A binder for this site on a flavin reductase domain-containing protein faces a mixed chemical problem. Its strands and loops present backbone groups that need hydrogen-bond partners, aromatic side chains that favor burial, and acidic residues that are costly to strip of water.

Target sequence: MKTLTSDLTQDVSRLRRLYGRYPTGVAAICAVRDGQPVGIVATSFTPVSIEPALVSICVQHTSTTWPRLSRDGHVGISVLAEGHAEVSRQLAAKTGDRFAGLTWFAGDSSAVFLADAAAWLDCRITSSITAGDHDVVLLEVTGAADDDTVSPLIFHDSRFRTMLADD

Starting nanobody (VHH) sequence: DVQLVESGGGLVQPGGSLRLSCAASGFTFSDYWLGWFRQAPGKEREFIGSINENGRIKFYAVSEKGRFTISRDNSKNTLYLQMNSLRPEDTAVYYCAAWKEQTYVRDGYWGQGTLVTVSS

This is the structural model for those sequences.
Amino acid sequence: MKTLTSDLTQDVSRLRRLYGRYPTGVAAICAVRDGQPVGIVATSFTPVSIEPALVSICVQHTSTTWPRLSRDGHVGISVLAEGHAEVSRQLAAKTGDRFAGLTWFAGDSSAVFLADAAAWLDCRITSSITAGDHDVVLLEVTGAADDDTVSPLIFHDSRFRTMLADD
Amino acid sequence: DVQLVESGGGLVQPGGSLRLSCAASGFTFSDYWLGWFRQAPGKEREFIGSINENGRIKFYAVSEKGRFTISRDNSKNTLYLQMNSLRPEDTAVYYCAAWKEQTYVRDGYWGQGTLVTVSS
Repeated sequence: MKTLTSDLTQDVSRLRRLYGRYPTGVAAICAVRDGQPVGIVATSFTPVSIEPALVSICVQHTSTTWPRLSRDGHVGISVLAEGHAEVSRQLAAKTGDRFAGLTWFAGDSSAVFLADAAAWLDCRITSSITAGDHDVVLLEVTGAADDDTVSPLIFHDSRFRTMLADD
Repeated sequence: DVQLVESGGGLVQPGGSLRLSCAASGFTFSDYWLGWFRQAPGKEREFIGSINENGRIKFYAVSEKGRFTISRDNSKNTLYLQMNSLRPEDTAVYYCAAWKEQTYVRDGYWGQGTLVTVSS
């Protein structure tokens, strides 16, 4: 007979798998802090509004990187491409230099963008809303670019996937 | 000696067009990102747009609403800004800048600027 604590552990893993049934893109949120590139990866990136231009991400309260990353209010968002699966794993890693061997370029502010992405958004953080164990973070898009020849990276069933090409 | 020299500024009527040029020398032009910035009297310098080494990726400030087009010609070491539907609030000194990947824009090369005045 499982205890309630054992069932809650199972329920968290089950819920995480259930949420993973919803396919997402993958975004890298990066900036320069104290002269060094800093970043996180999120599968919760969502366009919110056209006018004003707003997007959102959800950040876990346990993130040790987000407090430093968000401090100055400006970040770059890179919509990752199908070739970025290893980049995503590297940026999410707990050890090592997360930016070793990565090609990146700077925006006007402290924003950092990863090369060869599908799109890039220069962003200013406007607000955060506490929602359970995450914050929903709203960002205003102040500059943008894309590469329409690049296919995005997809996250589904806890796996990185690619889009089917048109026939 | 590295140089970036802007040209093509001047007086133009509202609704008019201008094409700015930035001639570069003293560095390998095709290895650099390039960008346009402007500064109106009493205001902070404002990003307009940037373009990568081979010209495939063009970054624009959202506020421009498609009126400006950035381009480069690597055979002539020249960056361009086509400005259409000009308004009095576009009056500013326009600067070009060049920087490499893995470096910051502020640490790159900067021109001396060219004045654009939009007035009847």

All structures and binding effects here come from computation rather than measurement. Residues are numbered sequentially along each chain, without an antibody numbering scheme. Every mutation is in the binder, and each variant is compared with the parent sequence, the best design up to that point.

## Threonine at position 105

In the binder's CDR3 loop, V105 grazes target A106 and G107. After V to T at position 105, does the binder attach better?

No, it is predicted to attach less well. T105 keeps those light contacts and brushes target D108, while binder F59 loses its contact with target F105. Threonine has roughly valine's shape, so the cost may come from a hydroxyl with no hydrogen-bond partner on the target.

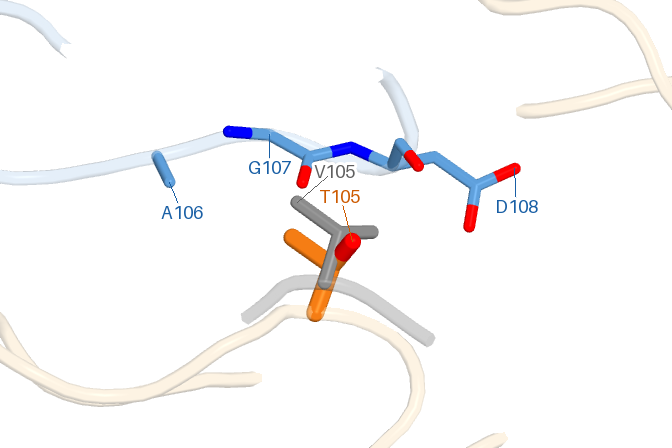
V to T at position 105, with the old side chain gray, the new one orange, and target A106, G107 and D108 blue. The close-ups each come from a single predicted structure, whose polar contacts are dashed; only those that persist from model to model count as bonds in the text.

## Alanines at positions 101 and 108

Binder E101 lightly touches target T103, W104, F105 and A115, and binder G108 makes no lasting contact. Do E to A at position 101 and G to A at position 108 leave binding better or worse?

Neither; predicted binding is about equal, so the parent sequence stays. A101 gains a backbone hydrogen bond with target A106 and binder Y104 reaches target S110, but binder Q102 loses two hydrogen bonds to target W104. Gains and losses may cancel.

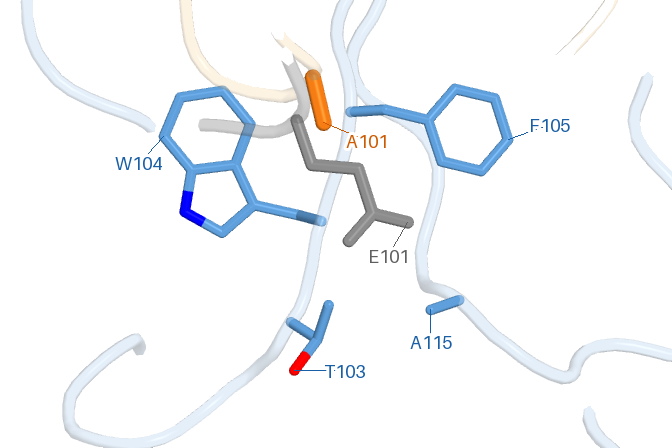
E to A at position 101, beside target T103, W104, F105 and A115.

## Asparagine at position 105

V to N at position 105 replaces the valine that skims target A106 and G107. Does this variant gain or lose affinity?

It loses a great deal of predicted affinity. N105 only grazes target D108, and binder Q102 loses its hydrogen bond to the backbone of target L102. Together with the threonine result, this suggests that small polar side chains suit the spot poorly.

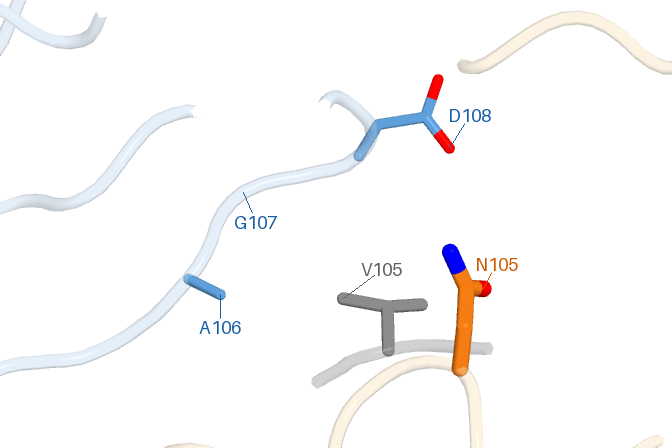
V to N at position 105, beside target A106, G107 and D108.

## Leucine at position 57

In CDR2, binder I57 rests against target W120 and D147. After I to L at position 57, does the binder bind more or less avidly?

Far less avidly, the prediction suggests. No reliable bound arrangement emerges, so contacts cannot explain the loss. Leucine is the same size but branches farther from the backbone, which hints that shape matters here.

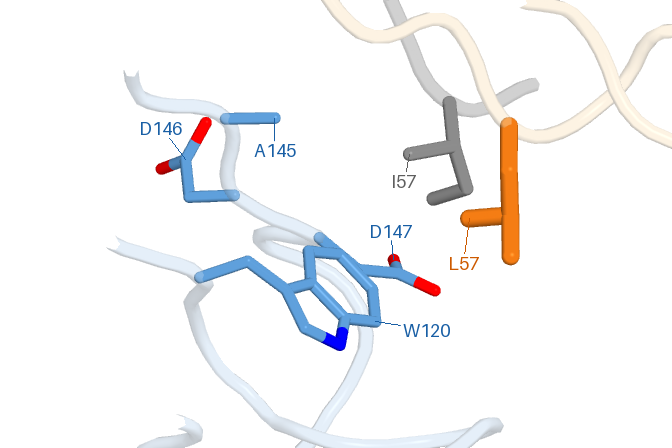
I to L at position 57, beside target W120, A145, D146 and D147.

## Proline at position 105

The parent sequence still has V105 in loose contact with target A106 and G107. After V to P at position 105, does the binder attach better?

Yes, it is predicted to attach better, and P105 is carried forward. Proline packs against target D108, while binder E101 gains contact with target F105 and binder Y104 with target A106 and S109. A few contacts go, including binder Q102's backbone pairing with target W104. The ring may help by offering nonpolar surface and restraining the loop.

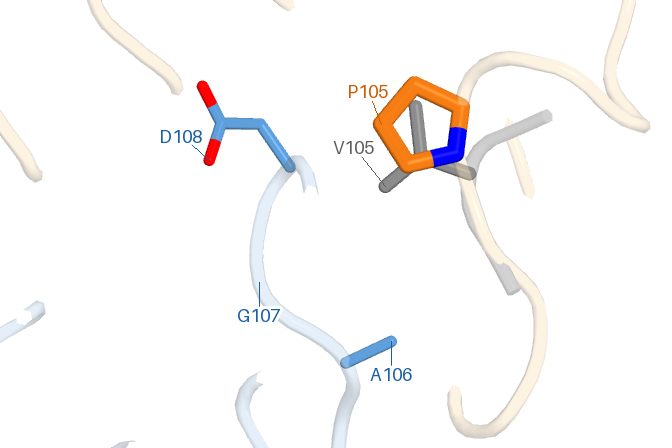
V to P at position 105, beside target A106, G107 and D108.

## Leucine at position 104

Binder Y104 now touches target V32, A106, G107, S109 and S110, and hydrogen-bonds to the target backbone at S110 and A111. Does Y to L at position 104 leave binding better or worse?

Neither; computed binding is about level, and the parent sequence is unchanged. L104 keeps only target V32, but binder I57 picks up target D147, and binder F59 adds target D122 and G143. Closer CDR2 packing may offset the loss.

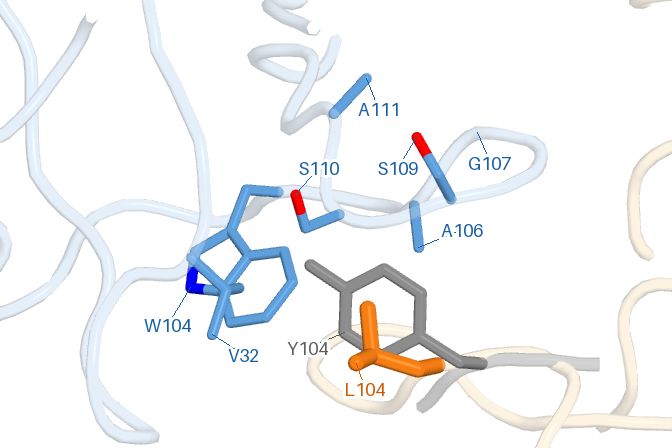
Y to L at position 104, near target V32, W104, A106, G107, S109, S110 and A111.

## Asparagine at position 102

Binder Q102 lies against target W104. With Q to N at position 102, does the variant gain or lose affinity?

It gains predicted affinity, and N102 joins the parent sequence. It keeps the packing, hydrogen-bonds to the backbone of target L102 and W104, and restores the backbone pairing with W104. Binder I57 and F59 also gain contacts. Being one carbon shorter, asparagine probably places its amide well while letting the two backbones meet.

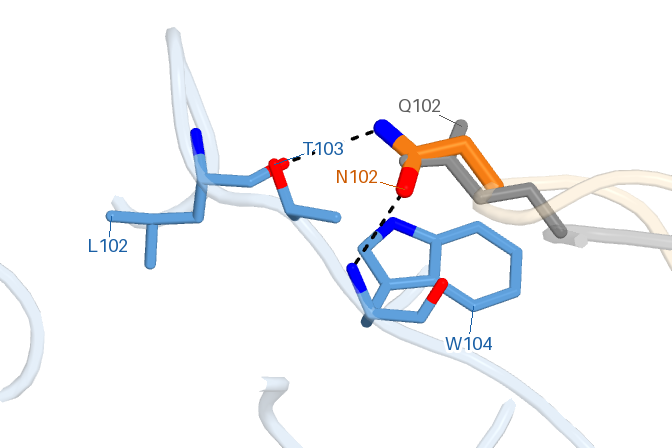
Q to N at position 102, beside target L102, T103 and W104.

## Isoleucine at 99 and leucine at 104

Binder W99 just reaches target A106, and binder Y104 now rests on target V32 and W104. After W to I at position 99 and Y to L at position 104, does the binder bind more or less avidly?

More avidly, by prediction, and both mutations are kept. I99 brushes target F105, L104 sits against target V32, and binder E101 regains target F105, though some packing elsewhere is lost. L104 alone was neutral in an earlier parent sequence, but I99 is never tested alone, so the credit belongs to the pair. The contacts offer no clear reason.

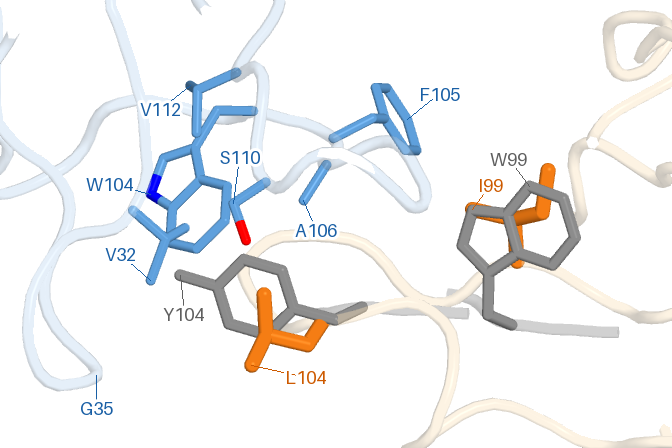
W to I at position 99 and Y to L at position 104, near target V32, W104, F105 and A106.

## Proline at position 99

Binder I99 makes only glancing contact with target F105. After I to P at position 99, does the binder attach better?

No, it is predicted to attach far less well, and its placement on the target becomes uncertain. Proline removes a backbone NH and restricts backbone angles, which may distort the base of CDR3.

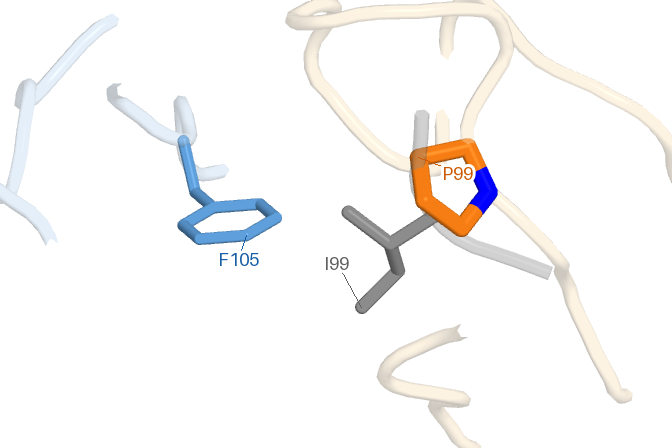
I to P at position 99, laid onto the parent's pose, beside target F105.

## Glutamine at 102 and isoleucine at 105

Binder N102 hydrogen-bonds to target L102 and W104, while binder P105 now lies on target A106 and G107. Do N to Q at position 102 and P to I at position 105 leave binding better or worse?

Much worse, as modelled. Q102 lacks the side-chain hydrogen bond to the backbone of target W104, and I105 shifts to target G107 and D108. The lost bond fits the earlier preference for asparagine, although either mutation could contribute.

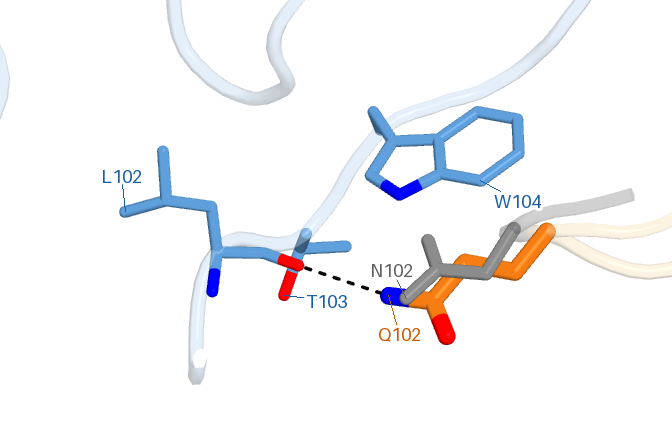
N to Q at position 102, beside target L102, T103 and W104.

## Lysine at position 101

Binder E101 packs against target T103 and F105. With E to K at position 101, does the variant gain or lose affinity?

It loses predicted affinity. K101 keeps target T103 but gives up F105. No salt bridge to the target is broken, so the lost packing or a broader effect of reversing the charge may be responsible.

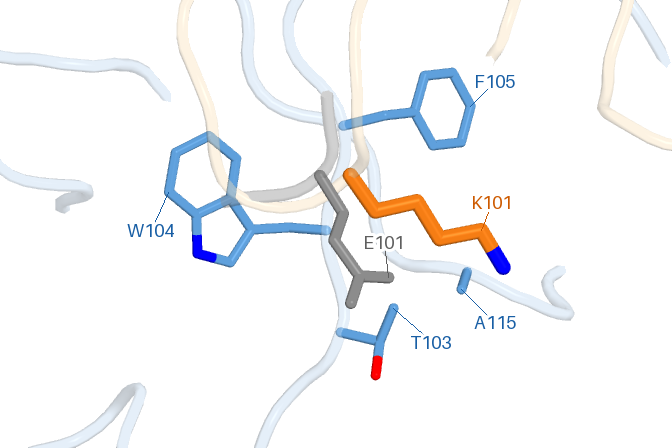
E to K at position 101, beside target T103, W104, F105 and A115.

## Isoleucine at 33 and valine at 56

In CDR1, binder W33 touches target F105. Binder R56 forms a salt bridge with target D147 and hydrogen-bonds to target T149. After W to I at position 33 and R to V at position 56, does the binder bind more or less avidly?

Much less avidly, according to the prediction. I33 still reaches target F105, but V56, short and uncharged, makes no lasting contact. Losing arginine's polar links is a plausible cause, though the two mutations are not separated.

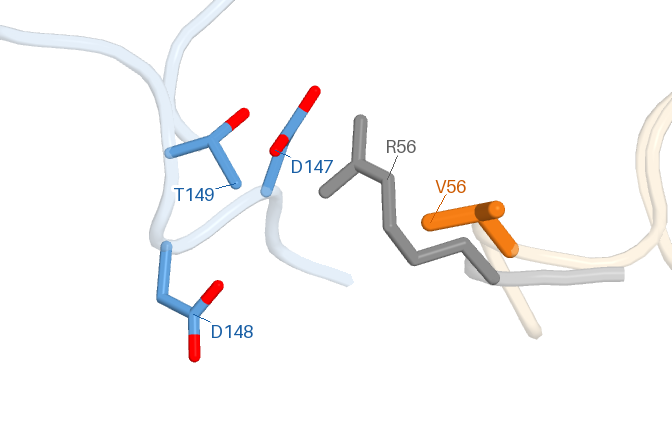
R to V at position 56, beside target D147, D148 and T149.

## Glutamate at position 102

The amide of binder N102 engages the backbone of target L102 and W104. After N to E at position 102, does the binder attach better?

No, it is expected to attach far less well, and no dependable complex emerges. A carboxylate cannot donate hydrogen bonds as an amide does, and burying its charge near backbone carbonyls is probably costly.

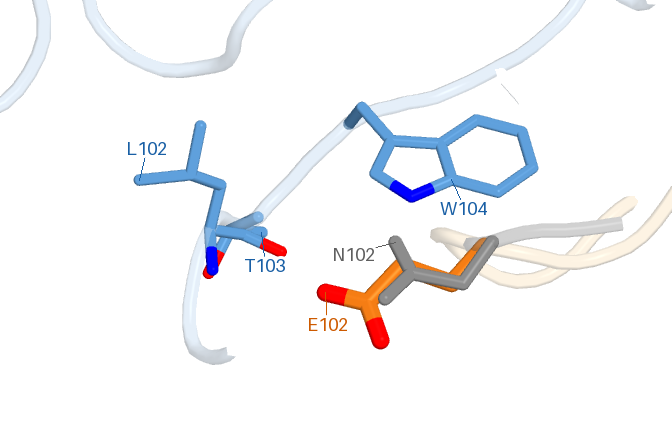
N to E at position 102, beside target L102, T103 and W104.

## Methionine at position 102

Besides making hydrogen bonds, binder N102 leans on target W104. Does N to M at position 102 leave binding better or worse?

Predicted binding is far worse, with no trustworthy placement of the binder. Methionine could offer packing, but it is longer and has no amide, so it probably leaves the target's backbone groups unsatisfied.

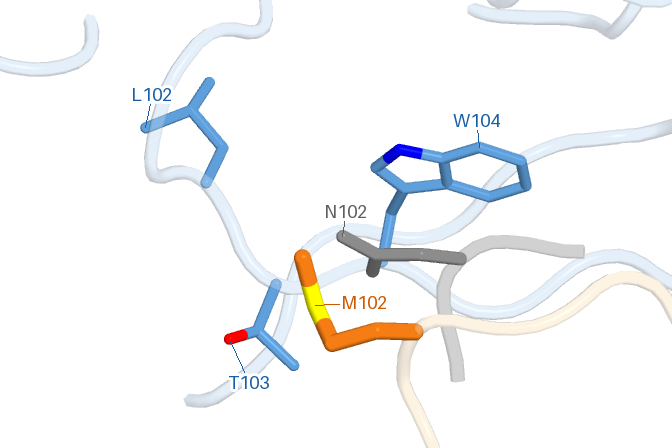
N to M at position 102, laid onto the parent's pose, beside target L102, T103 and W104.

## Isoleucine at position 102

N to I at position 102 puts a branched, nonpolar side chain where asparagine meets target L102 and W104. Does this variant gain or lose affinity?

It loses predicted affinity heavily, and the bound structure is too uncertain to read. Isoleucine's side chain cannot hydrogen-bond, and its branch may also crowd the paired backbones.

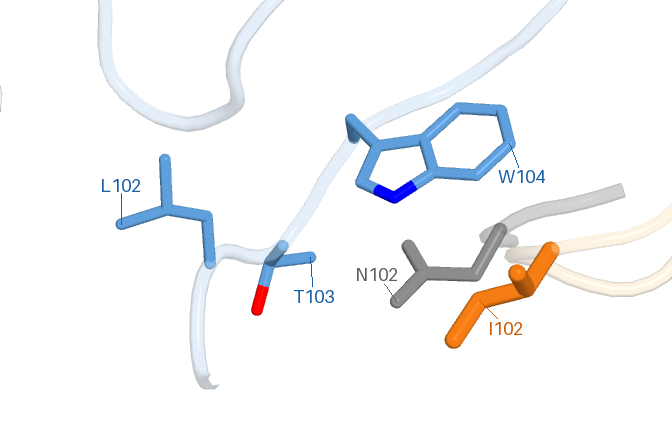
N to I at position 102, beside target L102, T103 and W104.

## Glycine at position 102

Binder N102 meets target L102 and W104 with its side chain, and W104 with its backbone too. After N to G at position 102, does the binder bind more or less avidly?

Far less avidly, as computed. G102 retains only the backbone pairing with target W104. Since that bond survives, asparagine's side chain appears to supply much of this position's value, though added flexibility may also hurt.

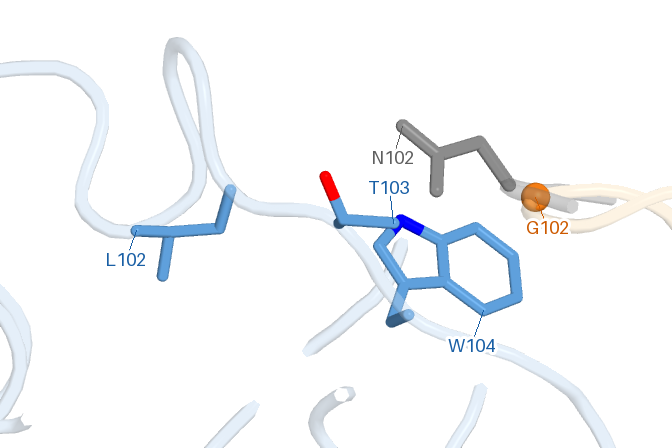
N to G at position 102, beside target L102, T103 and W104.

## Tyrosine at 59 and methionine at 105

Binder F59 nestles among target F113, W120, D122, G143, A144 and A145, and binder P105 covers target A106 and G107. After F to Y at position 59 and P to M at position 105, does the binder attach better?

No, its predicted attachment is much weaker. Y59 gains a hydrogen bond to the backbone of target G143 but loses F113, W120 and D122, while M105 moves onto target G107 and D108. The hydroxyl may displace the ring from its aromatic partners, but methionine could share the blame.

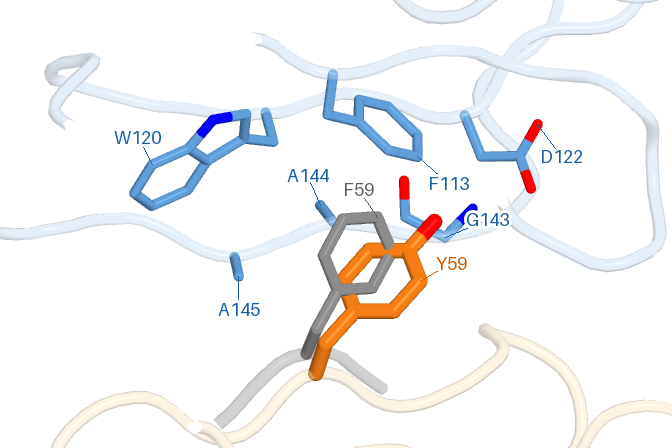
F to Y at position 59, among target F113, W120, D122, G143, A144 and A145.

## Tyrosine at position 105

P to Y at position 105 replaces the proline resting on target A106 and G107. Does it leave binding better or worse?

Neither; modelled binding is about equal, and proline stays. Y105 packs against target A106. Binder F37 and R45 lose their contacts with target D108, including a salt bridge, while binder F47, V62 and L104 gain packing that may compensate. Proline's rigidity therefore seems dispensable when another ring provides a packing surface.

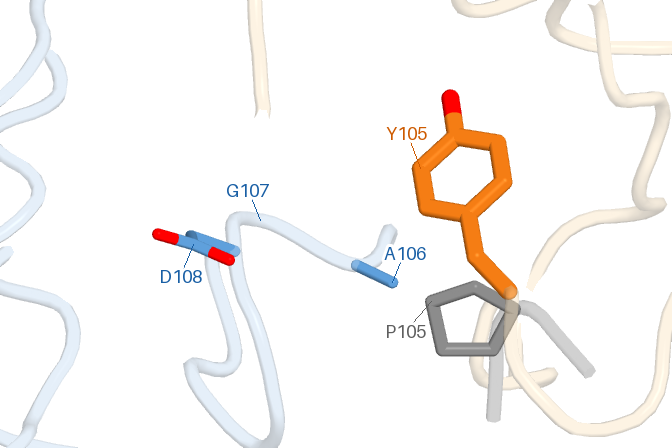
P to Y at position 105, beside target A106, G107 and D108.

## What this target wants from a binder

The best design carries W to I at position 99, Q to N at position 102, Y to L at position 104 and V to P at position 105. It is predicted to bind far better than the starting nanobody, and its interface is modelled with confidence.

Final sequence: DVQLVESGGGLVQPGGSLRLSCAASGFTFSDYWLGWFRQAPGKEREFIGSINENGRIKFYAVSEKGRFTISRDNSKNTLYLQMNSLRPEDTAVYYCAAIKENTLPRDGYWGQGTLVTVSS

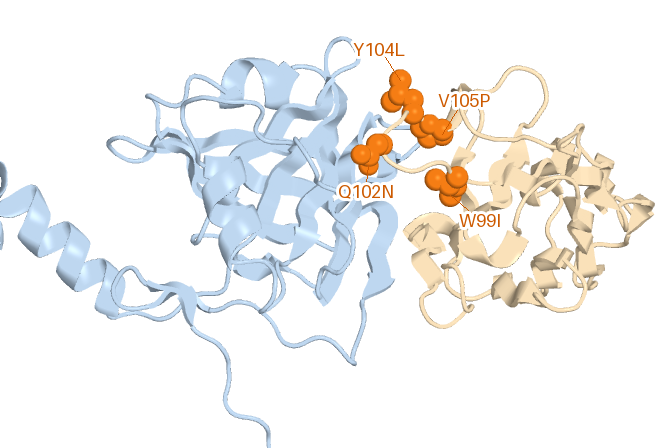
The final complex, with the target pale blue, the binder pale orange, and side chains that differ from the start as orange spheres.

The predictions favor a binder that pairs with the target's backbone in two places. In CDR3, position 102 wants asparagine, whose short amide and backbone together engage target L102 and W104. In the framework, binder Y60 and V62 make backbone hydrogen bonds with target A144 and T142. Binder F37 and R45 also meet target D108, though none of these four framework positions is varied.

In CDR2, the predictions favor isoleucine at 57 against target W120. They also support phenylalanine at 59 among target F113 and W120, and arginine at 56 for target D147 and T149, although that evidence comes from paired mutations. Elsewhere in CDR3, they favor I99 together with L104, glutamate over lysine at 101, and a ring at 105, where proline and tyrosine do about equally well.

The mutations they advise against are small polar residues at 105, proline at 99, leucine at 57, and acidic or nonpolar side chains or glycine at 102.